Mutating a minibinder against OARD1

The target is ADP-ribose glycohydrolase OARD1.

Target sequence: IVYIKGDLFTCPGTDSLAHCISEDCHMSAGIAAIFKKKFGGVQELLNQKKKTGDVAVLQRDNRYVYYLITKNKYFHKPTYGNLQKSLEAMKLHCMNNGVTCISMPKIGCGLDRLDWNKVSTVLEEVFEDTDVSITVY

Starting binder sequence: GERPDKAEVRAVVEILYQRLLREGKEKGAAEFKDSADSRLADPDFDEGDLQDILDFYRKILASQ

In silico complex, binder last:
Amino acid sequence: IVYIKGDLFTCPGTDSLAHCISEDCHMSAGIAAIFKKKFGGVQELLNQKKKTGDVAVLQRDNRYVYYLITKNKYFHKPTYGNLQKSLEAMKLHCMNNGVTCISMPKIGCGLDRLDWNKVSTVLEEVFEDTDVSITVY
Amino acid sequence: GERPDKAEVRAVVEILYQRLLREGKEKGAAEFKDSADSRLADPDFDEGDLQDILDFYRKILASQ
């Protein structure tokens, strides 16, 4: 994992992106609101009907934008177990679609109040058997 | 670091839940308790989680 200080959205335009949302796709606060503003697609995400532990995906500008579904409602706190399941689902999509570079924030650690040391451990374990390059902003 | 007593927080949550019911906020009360329970399930529950519970309560109480 590579760490960069700065705005996630200055990442290379060829990197796929990831962040966490709830099943209800509420996206009204934090970095999720920025993803909503930049990429739209709320109805497209809702139509995928993804459950907690899965991932919803948009394709934008020759890259993927991953929406890790880590909780049922926007007002819930996610668990590390469901985060891990969502990351496994994202890994599978990356393998099936040739994604090699992902940029992301410190997922789960903003408004969701997860501990980055625990989240980063899960992230490393899930992707350890891959050549996927992960950059965290 | 501050480490809130979960038993005390659960007691406060029940009081606030009942107040929301008395104010006619039945849907909001259910969401409030559900949100609080999800946070209390985290072994790392801290003062930030408590503040978020209280902030959500205030938002629901102020809503129409």

All structures and outcomes described here are model predictions, and none comes from an experiment.

Round 1. The starting binder, our first reference, receives R to W at position 39 and G to L at position 48. The result is a predicted loss. In the reference, R39 in helix 2 rests against target K77, and the backbone of G48 in helix 3 hydrogen-bonds to target R113. The mutant cannot be placed reliably on the target, so crowding by either bulky replacement is only a possible cause.

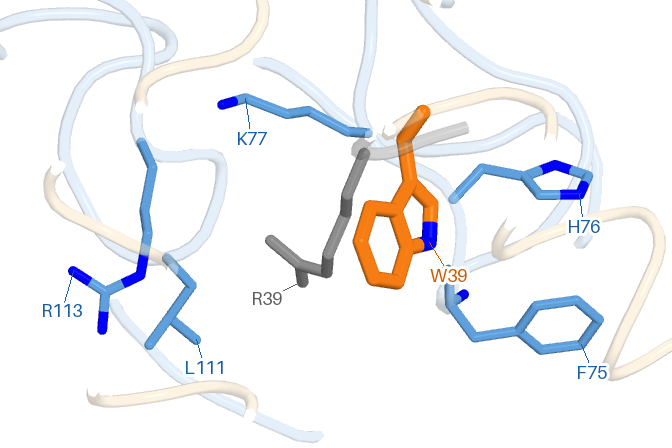
R to W at position 39 is overlaid on the reference pose, with the old side chain gray, the new one orange and target residues, including K77 and R113, blue. The close-ups each come from a single predicted structure, whose polar contacts are dashed; a bond that most other predictions lack is treated as absent in the text.

Round 2. Mutating S to F at position 38 and D to E at position 44 is predicted to be strongly deleterious. Binder S38 touches target H76 and hydrogen-bonds to the backbone of target K77, while binder loop residue D44 forms a salt bridge with target K118. No dependable binding mode emerges. Phenylalanine, large and unable to make that hydrogen bond, is the likelier cause, since glutamate keeps aspartate's charge.

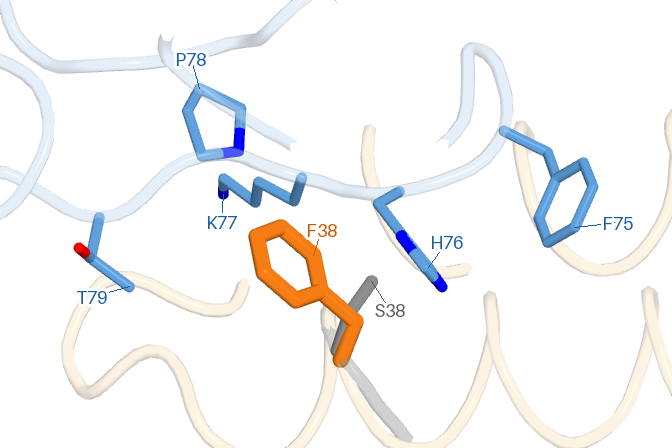
S to F at position 38 is superimposed on the reference pose beside target H76, K77 and P78.

Round 3. E to V at position 31 and D to H at position 34 together bring a large predicted loss. Both original helix 2 residues lie against target F75, and D34 also touches and hydrogen-bonds to target H76. Disturbing that bond or placing a beta-branched valine in a helix could be costly, but the mutant's contacts are uncertain.

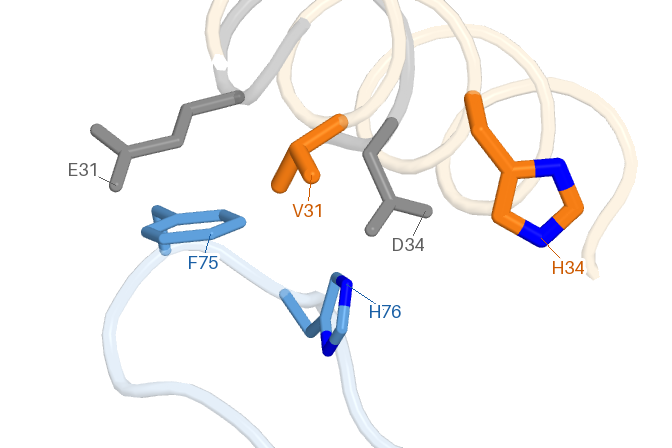
E to V at position 31 and D to H at position 34 are overlaid on the reference pose near target F75 and H76.

Round 4. S to N at position 38 with R to Y at position 39 is predicted to stabilize the complex. N38 keeps serine's contact with target H76 and its hydrogen bond to the K77 backbone. Y39 still lies against target K77, but no longer holds a positive charge near target R113, which gains salt bridges to binder D46 and D49. Binder D34 stops packing against H76, and binder D42 loses its packing and salt bridge with K77. Relief of charge repulsion is a plausible explanation, though neither mutation is tested alone. This design becomes the reference.

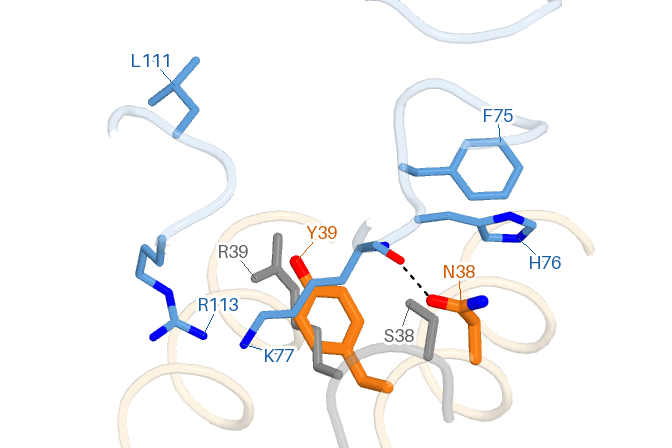
R to Y at position 39 and S to N at position 38 appear with target H76, K77 and R113.

Round 5. N to S at position 38 and Y to W at position 39 produce a large predicted loss. The reference uses these positions to hold target H76 and K77, whereas the mutant has no reliable placement. Serine makes the same contacts as asparagine in the starting binder, so suspicion falls on the bulky tryptophan, also present in round 1.

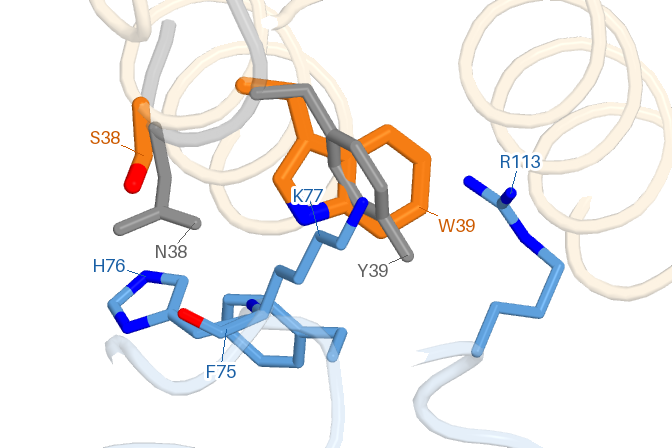
Y to W at position 39 and N to S at position 38 are set on the reference pose near target H76 and K77.

Round 6. Changing Y to N at position 39 and D to A at position 49 is predicted to destabilize the complex severely. Y39 offers target K77 a broad ring, and D49 in helix 3 pairs with both K77 and R113 of the target. The new geometry is unresolved, but asparagine has less packing surface and alanine cannot form salt bridges, so both may contribute.

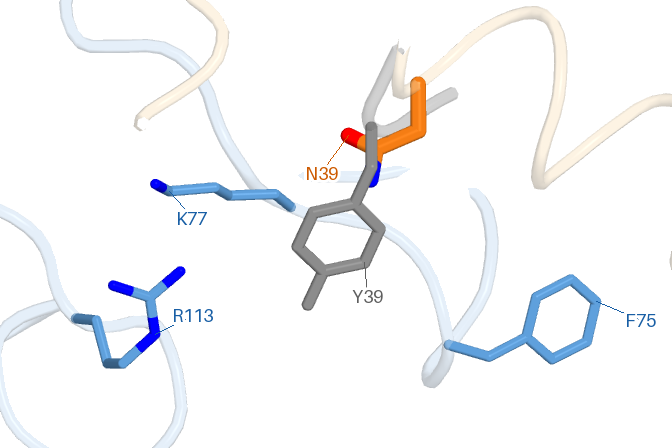
Y to N at position 39 is overlaid on the reference pose with target F75, K77 and R113.

Round 7. A single mutation, F to L at position 56, is predicted to be strongly deleterious. From helix 3, F56 nestles against the aromatic target residues Y74 and F75. With leucine, the model finds no convincing complex. Hydrophobicity alone therefore seems insufficient here, and the reach or flat face of the ring probably matters.

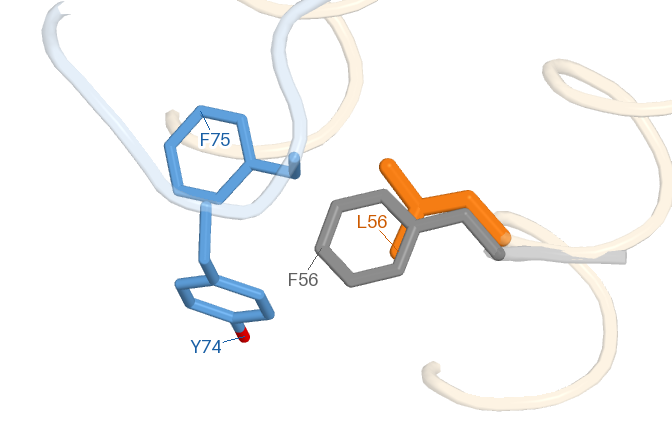
F to L at position 56 is shown beside target Y74 and F75.

Round 8. N to L at position 38 and D to E at position 49 give a large predicted loss. Leucine cannot reproduce the hydrogen bond from N38 to the target K77 backbone. Glutamate retains the charge that D49 presents to target K77 and R113, but its extra carbon may misplace it. With two changes and no trustworthy structure, these explanations cannot be separated.

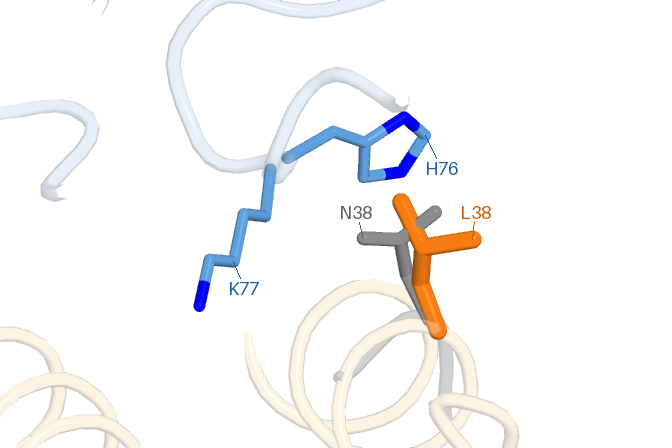
N to L at position 38 is superimposed on the reference pose beside target H76 and K77.

Round 9. With S to Y at position 35 and N to T at position 38, the predicted loss is large. S35 in helix 2 sits against target F75 and hydrogen-bonds to its backbone, much as N38 bonds to the backbone of target K77. The mutant's placement is uncertain. Tyrosine and threonine both carry hydroxyls, but may hold them in unsuitable places for these bonds.

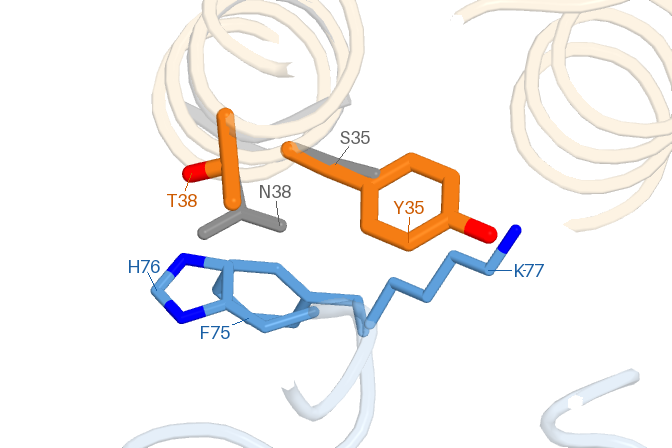
S to Y at position 35 and N to T at position 38 are overlaid on the reference pose near target F75, H76 and K77.

Round 10. D to A at position 46 is predicted to destabilize the complex greatly. This binder loop residue forms a salt bridge with target R113, and without its carboxylate no clear binding mode remains. Because the mutation stands alone, it suggests that this charge pair is important, although aspartate may also help shape the loop.

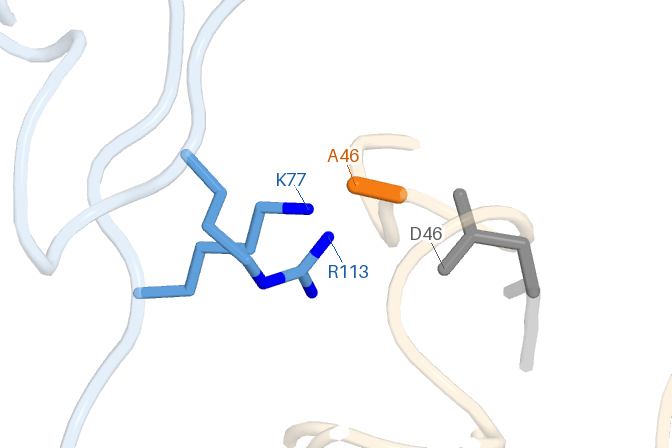
D to A at position 46 is set on the reference pose near target K77 and R113.

Round 11. D to P at position 49 combined with F to R at position 56 is predicted to be highly deleterious. Proline removes the acid shared by target K77 and R113 and may distort helix 3. Arginine puts a flexible, charged chain where a ring meets target Y74 and F75. Either could explain why the model cannot settle on a complex.

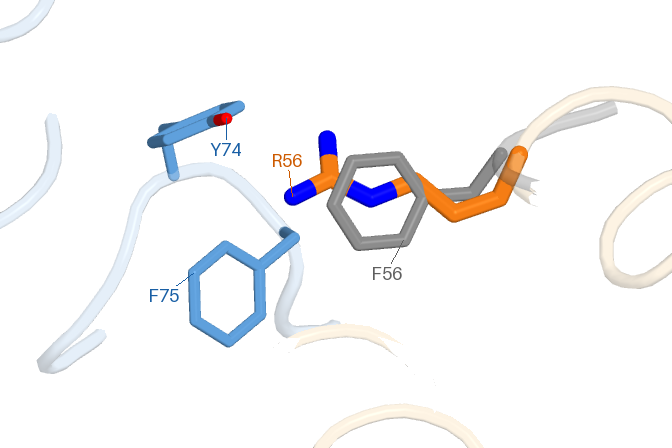
F to R at position 56 is overlaid on the reference pose beside target Y74 and F75.

Round 12. S to V at position 35 yields a large predicted loss. Valine lacks the hydroxyl that serine offers to the backbone of target F75, and its branched shape is less suited to a close fit on a helix. Both effects may count, though the new contacts cannot be assigned.

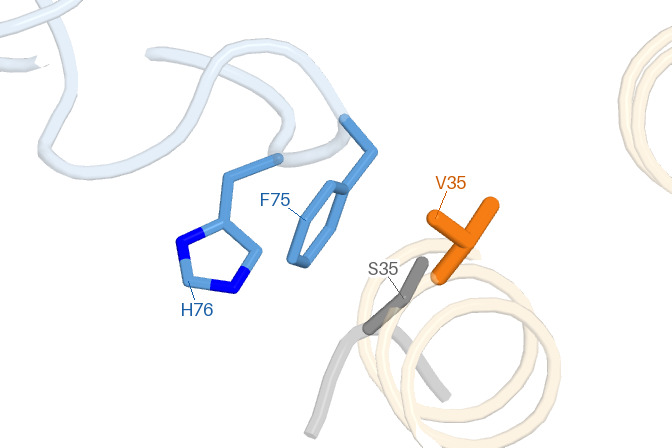
S to V at position 35 appears with target F75 and H76.

Round 13. E to D at position 31 is predicted to be beneficial. The side chain becomes one carbon shorter, keeps its charge and still rests against target F75. The unchanged contacts do not explain the gain. D31 joins N38 and Y39 in the new reference.

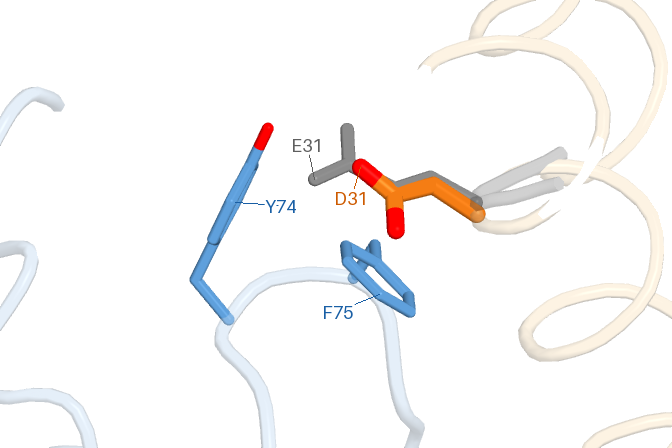
E to D at position 31 is shown next to target Y74 and F75.

Round 14. Y to E at position 39 and D to W at position 49 lead to a large predicted loss. The pair removes both the ring lying against target K77 and the acid bridging target K77 and R113. No reliable complex is modelled, suggesting that an aromatic and an acid cannot simply trade places here.

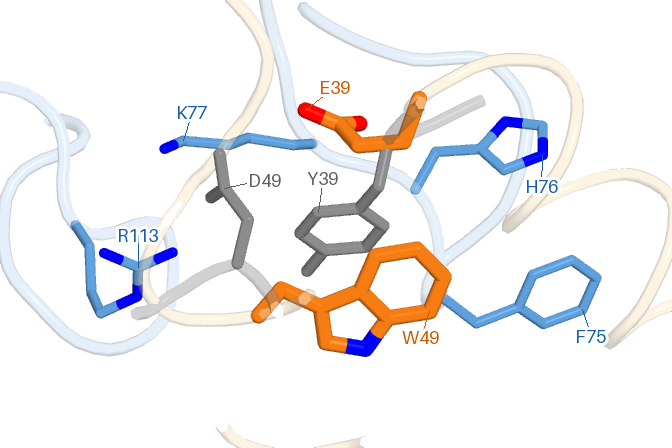
D to W at position 49 and Y to E at position 39 are superimposed on the reference pose near target K77 and R113.

Round 15. Pairing Y to E at position 39 with D to E at position 49 is predicted to be strongly deleterious. Extra negative charge might seem to suit target K77 and R113, yet the mutant finds no well-defined position. It probably cannot make up for losing the packing of Y39, the short reach of D49, or both.

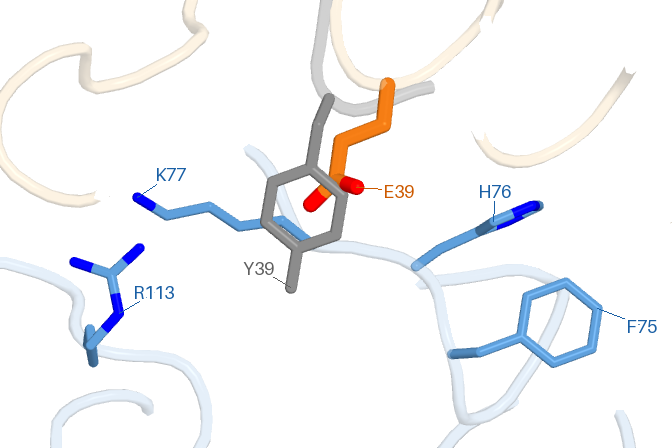
Y to E at position 39 is set on the reference pose with target H76, K77 and R113.

Round 16. Y to F at position 39 and D to G at position 52 are predicted to destabilize the complex markedly. The ring beside target K77 loses its hydroxyl, and helix 3 loses a side chain that touches and forms a salt bridge with target R113. The resulting contacts are unknown. The hydroxyl may matter, or flexible glycine may weaken the helix.

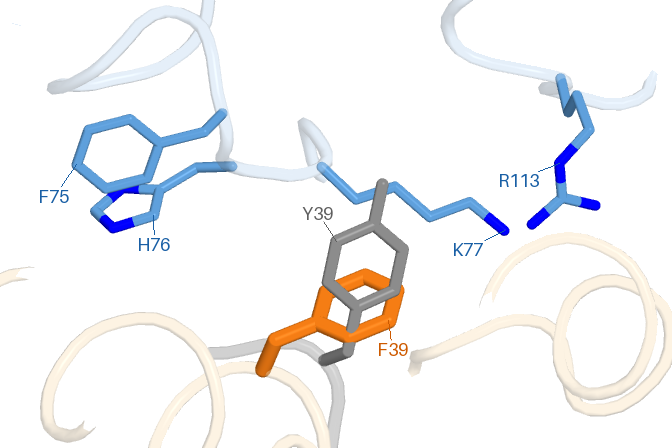
Y to F at position 39 is overlaid on the reference pose near target H76, K77 and R113.

Round 17. S to M at position 35 gives a predicted loss. Methionine still touches target F75 but drops the hydrogen bond to its backbone. A new salt bridge from binder D34 to target K73 and contact between binder Y39 and target H76 apparently do not compensate. Every replacement of S35 so far accompanies a loss, which points to the value of a small hydrogen-bonding side chain.

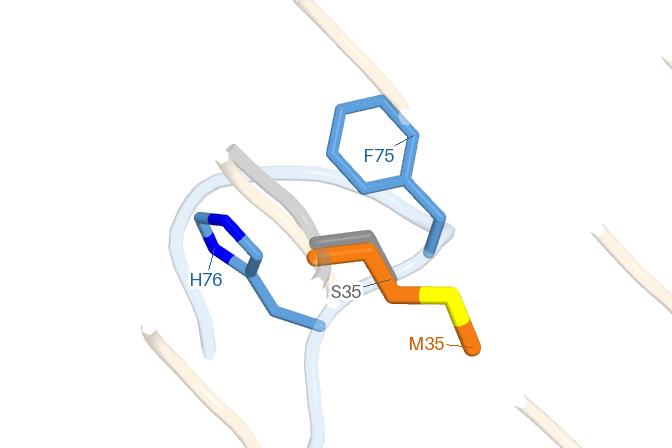
S to M at position 35 is shown with target F75 and H76.

Round 18. D to E at position 44 and D to V at position 52 give a predicted gain. Neither acid at loop position 44 makes a lasting target contact in this background. V52 only grazes target R113, giving up the packing and salt bridge of D52, and binder G48 loses its backbone hydrogen bond to R113. Meanwhile, binder D34 and Y39 gain packing against target H76, and binder D42 regains its salt bridge with target K77. The binder may be settling toward that loop, though neither mutation can be credited alone. Both are kept.

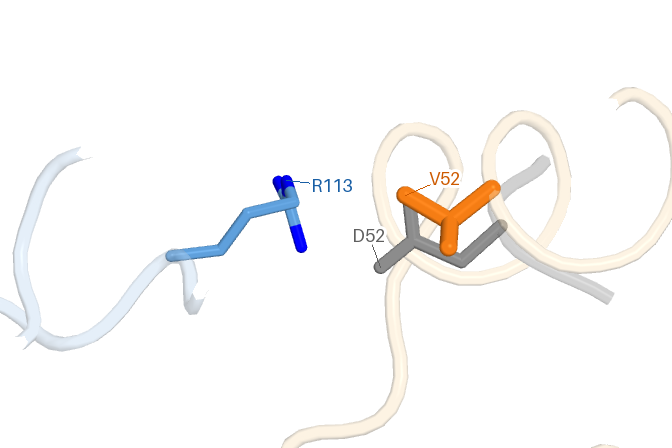
D to V at position 52 appears beside target R113.

The round 18 design is the best overall, with a large predicted gain over the start and a confidently modelled interface. It carries E to D at position 31, S to N at position 38, R to Y at position 39, D to E at position 44 and D to V at position 52.

Final binder sequence: GERPDKAEVRAVVEILYQRLLREGKEKGAADFKDSADNYLADPEFDEGDLQVILDFYRKILASQ

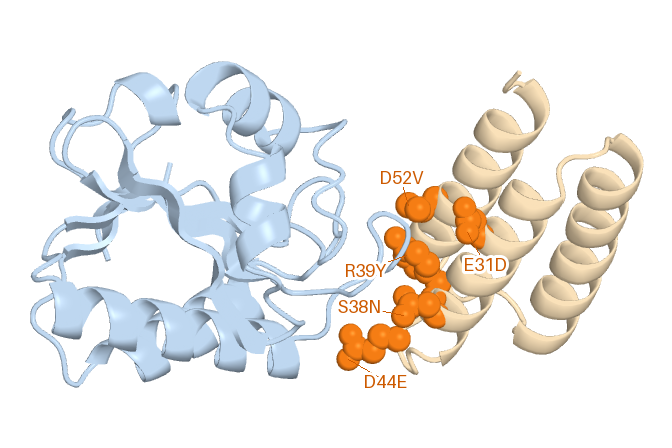
The whole final complex is shown with the target pale blue, the binder pale orange and the side chains that differ from the start as orange spheres.

The predictions favor a binder that meets the target's Y74 to K77 loop with aromatic packing and compact polar side chains. On the binder, this means phenylalanine at 56 against Y74 and F75, tyrosine at 39 against H76 and K77, and serine at 35 and asparagine at 38 hydrogen-bonding to the loop's backbone. Aspartates at 31 and 34 rest against target F75, with the latter also bonding to H76. The target's positive K77 and R113 are best matched by binder aspartates, with 42 facing K77, 46 facing R113 and 49 bridging both. An acid at 52 appears dispensable.

The predictions disfavor hydrophobic replacements for binder S35, removal of the acid at 46 and loss of the ring at 56. Less directly, because the evidence comes from paired mutations, they also argue against bulky nonpolar residues at 38, departures from tyrosine at 39 or aspartate at 49, and introducing glycine or proline into helix 3.